The surface that this nanobody covers on an S-protein homolog from Linum tenue is made mostly of loops. One presents valine, phenylalanine, tryptophan and asparagine in succession, and a neighbor carries a lysine beside an aspartate. All structures and effects described here are computed predictions about the interface, not measurements.

Target: MGKQTTTTTTTIGSSPAAVEKVVEDGPPKPTRVTITNGLTSQLTVHCKSKDDDLGTKVLPNNASFSWHFTPSVFWNTLFFCSFDWEGNTGGLKRFDIYVEKRDLLRCLDCNWLINQSGPCLYNKEAKAYDKCYSFRS

Starting nanobody: QVQLVESGGGLVQAGGSLRLSCAASGSIISTYAMGWYRQAPGKQRDFLAVIRLSGTTYYADSVKGRFTISRDNAKNTAYLQMNSLKVEDTAVYYCAANLDEYEPRLYWGQGTQVTVSS

The two are predicted to dock like this:
């Protein structure tokens, strides 16, 4: 079989040269998204895509739900969610929980913790939910 | 209504080349992604290649190095250059297209026969 090839071209001190694009091999891989309630109160969450409505979930503190899908080579996969809880102000909270352009290369198991200030993604290297975002209203 | 029309199929000797074309017609909407599949008798339809509007491509391992996908965005047309053809490449070749980056729907052509003779 042929060699695995990764090609890097370095151009020094001259006109811009075409940079060879490094292309990832293989099809998009099965992906799992998990949402965990990090609030002390009950979290109501409703997630969907254009094709799938995952239904409304009501999560006690520290409870989770998850789902699986395989991203497409023909379109960008998007799942979006709404969130509500006792004491929530400013209306229903929203977040695009999976955006292929943002997430494809950073997680195959995308674990989100939902806090009052926003969702945070688990970082396996840091062993912590340290990639945090704000909700949209 | 969107229609995909494949052309360029036919009979070719092993080792030869063919260039397939797929034109999106009946719609003024740009295609986001265009690609090719093939289906041999008694087999499942196999993915071959895709090209996105940006020019980003992906190929199945079975055709890497022999097949090249390209597109002309002004014409909403994709091309599949098939080189070093083998008898095993004999199949009906189908164009597929997605019209909207975030809409998970494929439109399909009716297919064009490629026959590779030894």
């Amino acid at each position: 079989m042929g060699k695995q090839t990764t090609t890097t071209t370095t151009t020094i001190g001259s006109s811009p040269a075409a940079v060879e694009k490094v292309v990832e091999d293989g099809p998009p891989k099965p992906t799992r998204v998990t949402i965990t309630n990090g609030l002390t109160s009950q979290l109501t969450v409703h997630c969907k895509s254009k094709d799938d409505d995952l239904g409304t979930k009501v999560l006690p503190n520290n409870a989770s739900f998850s789902w699986h899908f395989t991203p497409s080579v023909f379109w960008n996969t998007l799942f979006f969610c709404s969130f509500d809880w006792e004491g929530n102000t400013g209306g229903l909270k929203r977040f695009d929980i999976y955006v292929e352009k943002r997430d494809l290369l950073r997680c195959l198991d995308c674990n989100w913790l939902i806090n009052q200030s926003g969702p945070c993604l688990y970082n396996k290297e840091a062993k912590a939910y340290d990639k945090c975002y704000s909700f949209r209203s | 209504q969107v229609q995909l029309v494949e052309s360029g199929g036919g009979l070719v000797q092993a080792g030869g080349s063919l260039r397939l074309s797929c034109a999106a017609s009946g719609s003024i909407i740009s295609t986001y992604a265009m690609g090719w599949y093939r289906q041999a008798p008694g087999k499942q339809r196999d993915f071959l290649a895709v090209i996105r509007l940006s020019g980003t491509t992906y190929y199945a391992d079975s055709v890497k190095g022999r097949f090249t996908i390209s597109r002309d965005n002004a014409k909403n047309t994709a091309y599949l250059q098939m080189n070093s053809l083998k008898v095993e490449d004999t199949a009906v070749y189908y164009c597929a297209a997605n019209l909207d980056e975030y809409e998970p729907r494929l439109y399909w052509g009716q297919g064009t026969q490629v026959t590779v003779s030894s």

Numbering runs sequentially along each chain, not by an antibody scheme. Initially, binder residues Tyr32, Ala33, Tyr37, Phe47, Val50, Ala96, Asn98 and Leu106 surround target Phe74. Each variant is made from the incumbent, the best design so far, and compared with it.

Y32F/V50I has a negative predicted effect. In the binder, CDR1's Tyr32 rests against target Phe74 and Trp75, and CDR2's Val50 against target Val73 and Phe74. Removing a hydroxyl from one and enlarging the other leaves no reliable pose, and either change could be responsible.

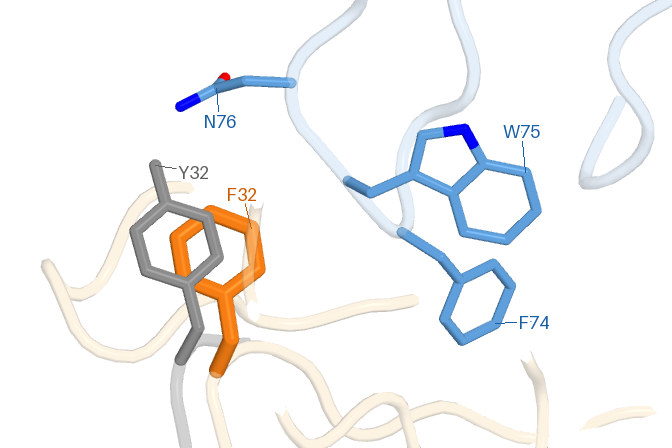
Y32F is shown with the old side chain in gray, the new in orange, and target Phe74, Trp75 and Asn76 in blue. Each close-up shows one of several predicted models, with close polar atoms joined by dashes; only those that persist from model to model count as bonds in the text.

For Y32K/L106Q, the predicted effect is negative. Binder Leu106, in CDR3, shares target Phe74 and Trp75 with binder Tyr32. Polar replacements probably cover these rings less well, though the variant's placement is uncertain.

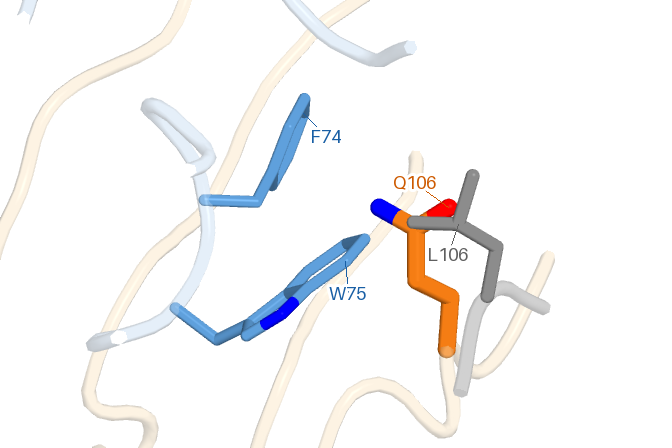
L106Q appears beside target Phe74 and Trp75.

Y58D/L106R is also predicted to be negative. Binder Tyr58, in CDR2, hydrogen-bonds to the backbone of target Gly26 and touches target Pro27 and Val73. Both changes bring charge to sites of nonpolar packing, which may explain why no convincing complex emerges.

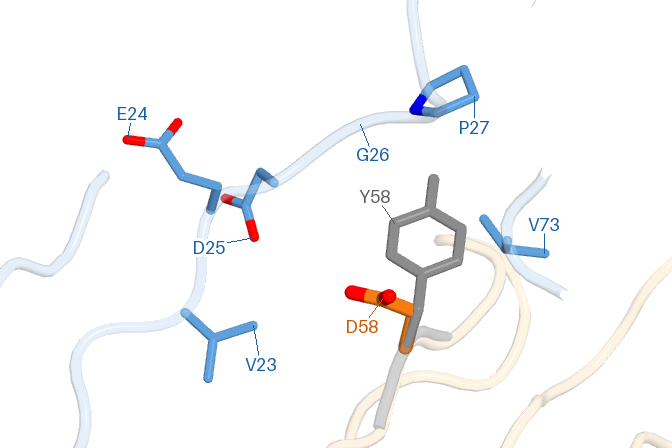
Y58D is overlaid on the earlier pose near target Gly26, Pro27 and Val73.

Y32F/P104S has a large positive predicted effect and becomes the incumbent. In the binder's CDR3, Pro104 lies against target Lys50, Asp51 and Trp75 but cannot donate a hydrogen bond. Serine offers a backbone NH and a hydroxyl, and it bonds to target Asp51 through both backbone and side chain while still touching the tryptophan. Binder Phe32 keeps only its contact with target Phe74.

As the pose shifts, binder Asn98 leaves target Trp75 and bonds to the backbone of target Phe74, and binder Asp100 forms a salt bridge with target Lys50. Bridges to target Glu100 and Lys101 are lost. The serine's bonds are a plausible source of the gain, although the two changes are not separated.

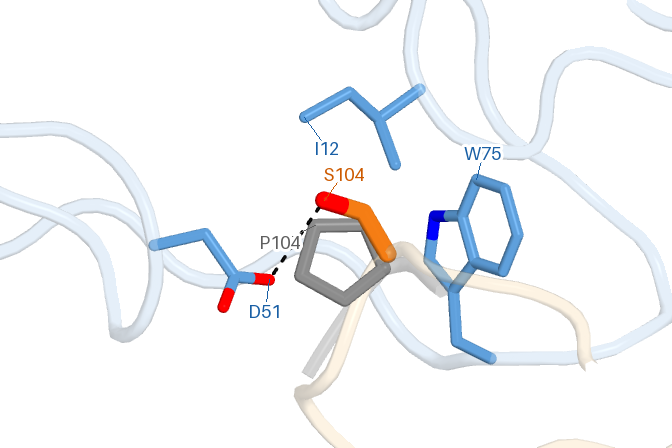
P104S is shown in the new pose with target Asp51 and Trp75.

With A33P/R105H, the prediction is strongly negative. Binder Ala33 sits against target Phe74, whereas binder Arg105 only grazes target Trp75. Proline may distort CDR1 beside the phenylalanine, but there is no dependable pose to confirm this.

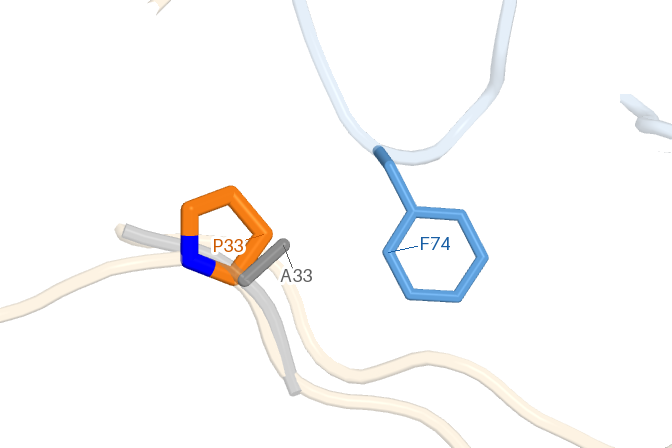
A33P is overlaid on the earlier pose beside target Phe74.

A large negative effect is predicted for Y102K/L106E. Binder Tyr102, in CDR3, contacts target Asn76 and Leu78, and binder Leu106 covers the target's aromatic pair. Burying charges at these sites is likely to be costly, and the variant cannot be placed with confidence.

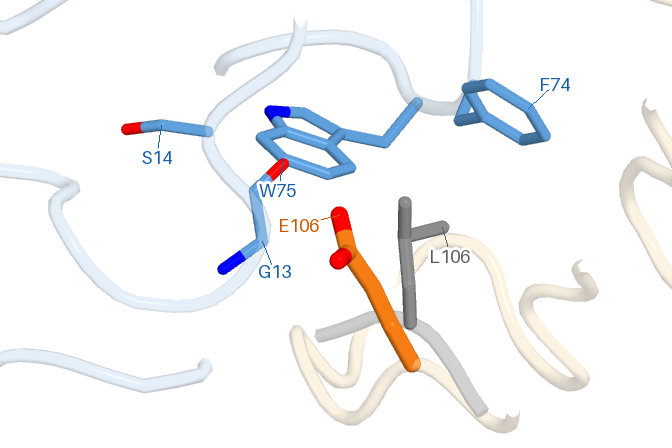
L106E is overlaid on the earlier pose near target Phe74 and Trp75.

T56S/L106S likewise comes out strongly negative in prediction, with no settled pose. Binder Thr56, in CDR2, has no consistent target partner, so suspicion falls on position 106, where serine offers the target's rings far less nonpolar surface than leucine.

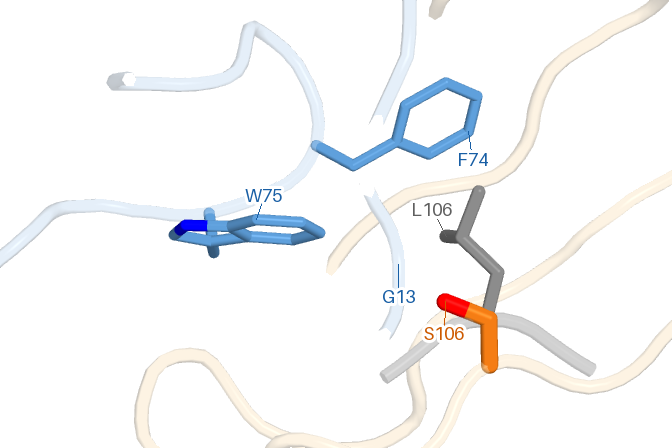
L106S is overlaid on the earlier pose beside target Phe74 and Trp75.

The predicted effect of F32S/T56E is negative. Binder Ser32 loses the phenylalanine's packing against target Phe74, and binder Glu56 finds no steady partner. In the shifted pose, binder Asn98 also stops packing against that ring. A restored salt bridge from binder Arg52 to target Glu100 apparently does not compensate.

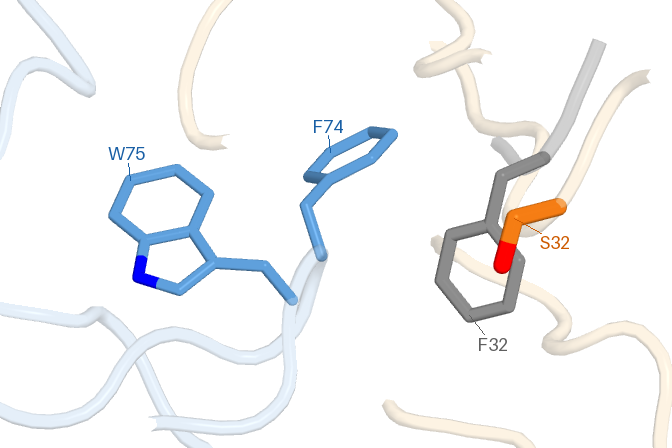
F32S appears with target Phe74 and Trp75.

R105S/L106F gives a strongly negative prediction. Binder Arg105 has little contact to lose, which points toward position 106. Phenylalanine is hydrophobic but larger and flatter than leucine, so shape may matter here too, although the pose is too uncertain to show a clash.

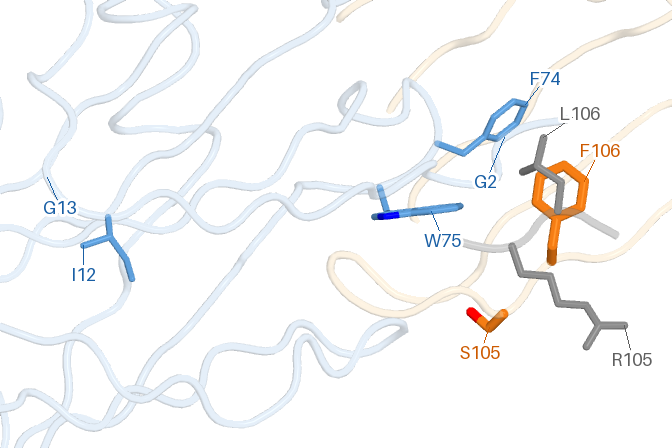
L106F and R105S are drawn near target Phe74 and Trp75.

For R52V/Y58F, the computed effect is large and negative. Binder Arg52 reaches from CDR2 to hydrogen-bond with target Asn76 and the backbone of target Val73 and Trp75, which valine's side chain cannot do. Binder Tyr58, now touching only target Val73, loses its hydroxyl. The missing arginine seems the more disruptive change, but no trustworthy pose distinguishes them.

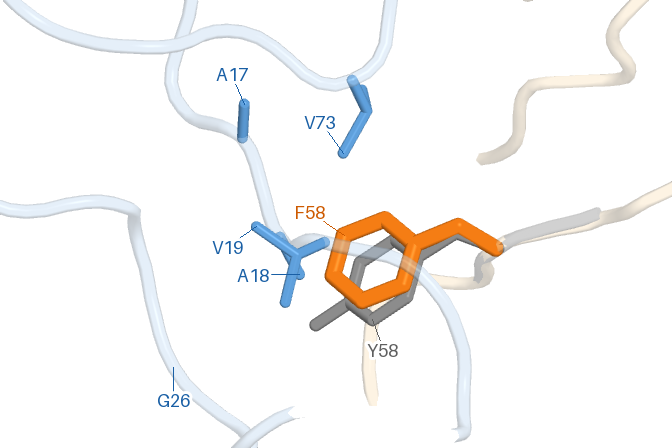
Y58F is overlaid on the earlier pose near target Gly26 and Val73.

Y102F/S104P has a strongly negative predicted effect. Binder Phe102 keeps target Asn76 but loses target Leu78, and proline gives up the hydrogen bonds to target Asp51. Several starting contacts return, while the bond from binder Asn98 and the salt bridge from binder Asp100 disappear. This reversal supports the inference that serine drives the earlier gain.

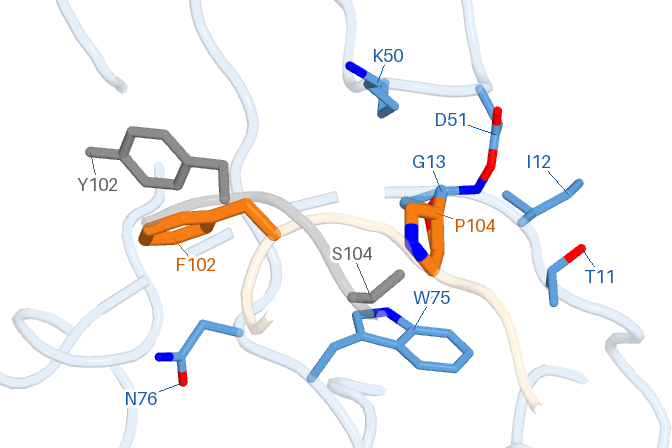
S104P and Y102F appear with target Lys50, Asp51, Trp75 and Asn76.

The prediction for Y58M/L106F is sharply negative. A flexible methionine replaces the binder's ring against target Val73, and phenylalanine again replaces leucine against target Phe74 and Trp75. Keeping both sites hydrophobic is not enough to retain a well-defined complex.

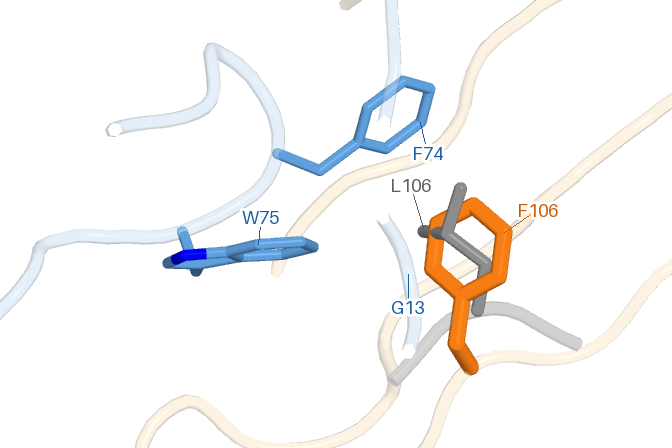
L106F is overlaid on the earlier pose beside target Phe74 and Trp75.

E101Q/S104F carries a large negative predicted effect. Binder Glu101, in CDR3, holds target Asn76 through backbone and side-chain hydrogen bonds, which glutamine could in principle preserve. Phenylalanine at binder position 104 puts bulk in place of the hydroxyl that bonds to target Asp51, making it the likelier cause, though the pose is unresolved.

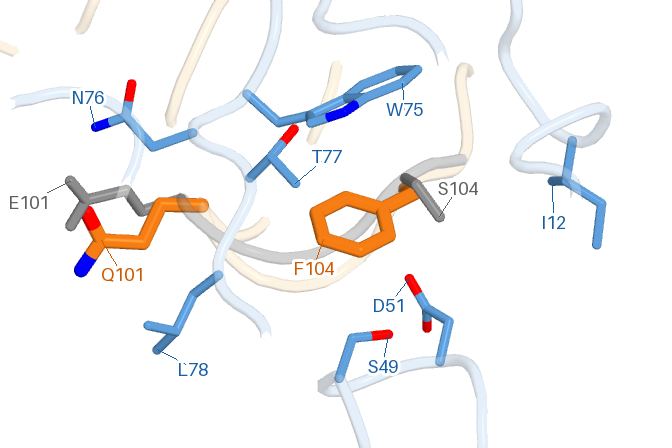
S104F and E101Q are overlaid on the earlier pose near target Asp51, Trp75 and Asn76.

For E103R/R105K, the predicted effect is positive, and both changes carry forward. Binder Glu103 only brushes target Lys50, Asp51 and Trp75. Arginine there packs against the first two, forms a salt bridge with the aspartate and bonds to the lysine's backbone, apparently outweighing the nearness of two positive charges. Binder Lys105 makes no lasting contact. As the pose adjusts, binder Phe32 reaches target Trp75 and binder Asn98 loses its hydrogen bond.

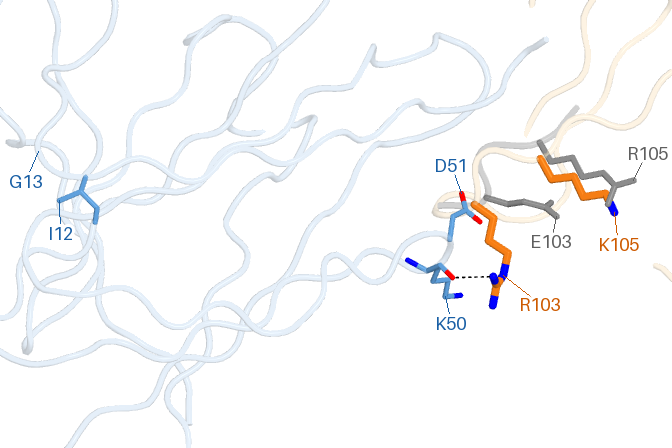
E103R and R105K are drawn with target Lys50 and Asp51.

I28V/D100E has a positive predicted effect and takes over as incumbent. Binder position 28, in CDR1, has no steady target contact before or after. The longer acid at binder position 100 gives up the salt bridge to target Lys50, while the shifted pose separates that lysine's charge from binder Arg103. Less repulsion may help, but the contacts do not clearly explain the gain.

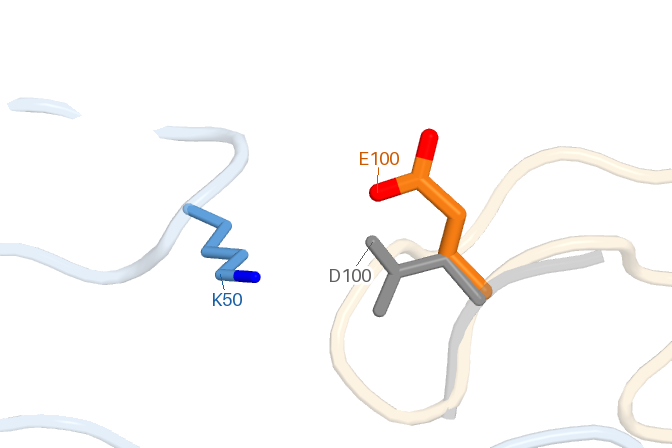
D100E appears beside target Lys50.

With Y58F/Y102V, the computed effect is strongly negative. Binder Tyr102 now spans target Lys50, Asn76 and Leu78, probably beyond valine's reach. The hydroxyl removed from binder Tyr58, beside target Val73, may also matter, and no reliable pose settles the question.

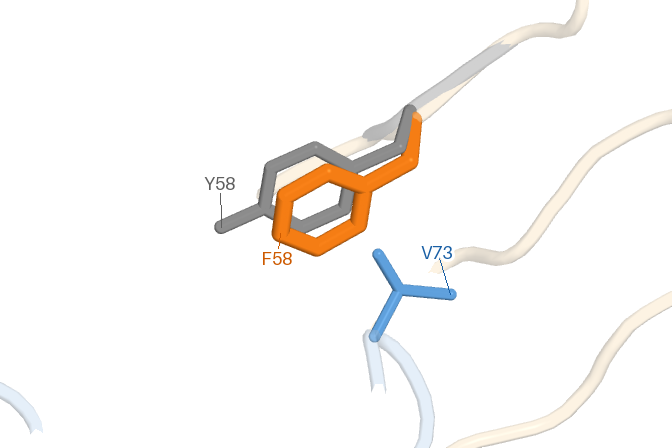
Y58F is overlaid on the earlier pose beside target Val73.

A negative effect is predicted for R103D/S104P. Binder Asp103 only skims the target, and binder Pro104 packs without hydrogen bonding, so target Asp51 loses both polar partners. The pose moves and binder Glu101 regains its salt bridge to target Lys101, seemingly too little to make up the loss.

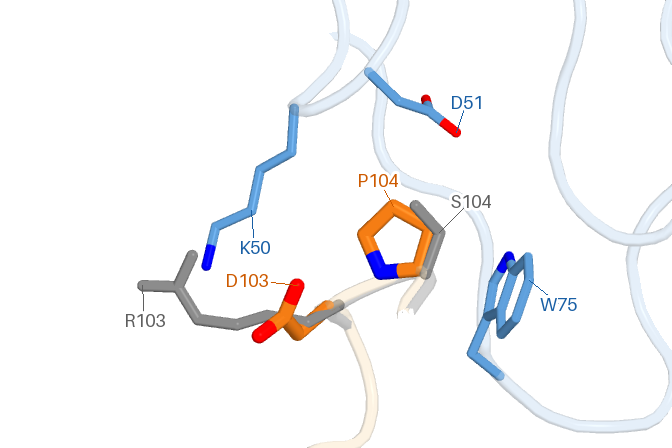
S104P and R103D are shown in the new pose with target Lys50, Asp51 and Trp75.

G35E/R52K is predicted to have a large negative effect. Binder Gly35, in CDR1, lies at the edge of target Phe74, where glutamate would add bulk and charge. Lysine keeps the charge of binder Arg52 but lacks the branched group of donors that engages target Ser72, Val73, Trp75 and Asn76. Either change could account for the poorly defined complex.

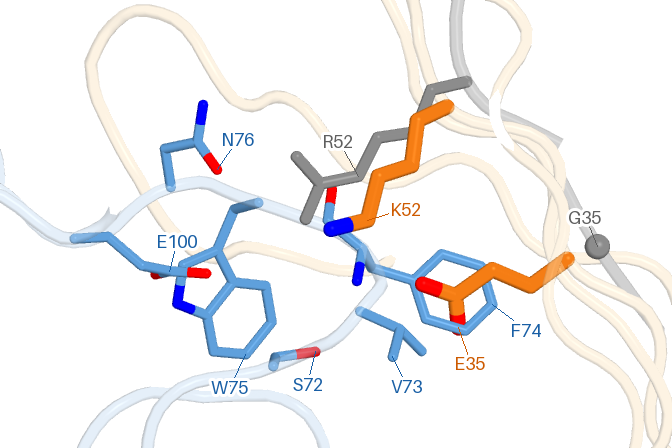
R52K and G35E are overlaid on the earlier pose near target Ser72 through Asn76.

The best design overall carries I28V/Y32F/D100E/E103R/P104S/R105K. Relative to the start, the predicted effect is large and positive, and the interface is modelled with confidence.

Final nanobody: QVQLVESGGGLVQAGGSLRLSCAASGSVISTFAMGWYRQAPGKQRDFLAVIRLSGTTYYADSVKGRFTISRDNAKNTAYLQMNSLKVEDTAVYYCAANLEEYRSKLYWGQGTQVTVSS

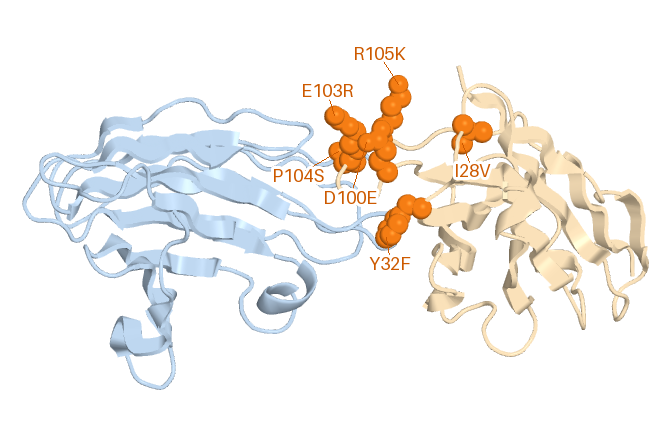
The final complex shows the target in pale blue and the binder in pale orange, with changed side chains as orange spheres.

The predictions favor a binder that encloses target Val73, Phe74 and Trp75 in a closely fitted, largely nonpolar surface. Binder Phe32, Ala33, Tyr37, Phe47, Val50, Tyr58, Ala96, Asn98 and Leu106 supply it. An aromatic ring at 32 and leucine at 106 appear especially worth keeping, although paired changes make each such assignment an inference.

Around that core, the favored binder has Arg52 bonding to the target loop's backbone, Glu101 and Tyr102 against target Asn76, and a positive Arg103 and a small, hydrogen-bonding Ser104 facing target Asp51. Salt bridges to target Glu100 and Lys101 appear dispensable. The predictions argue against adding charge or bulk around the target's aromatic pair, shrinking the side chains that cover it, or placing proline or a large ring at binder position 104.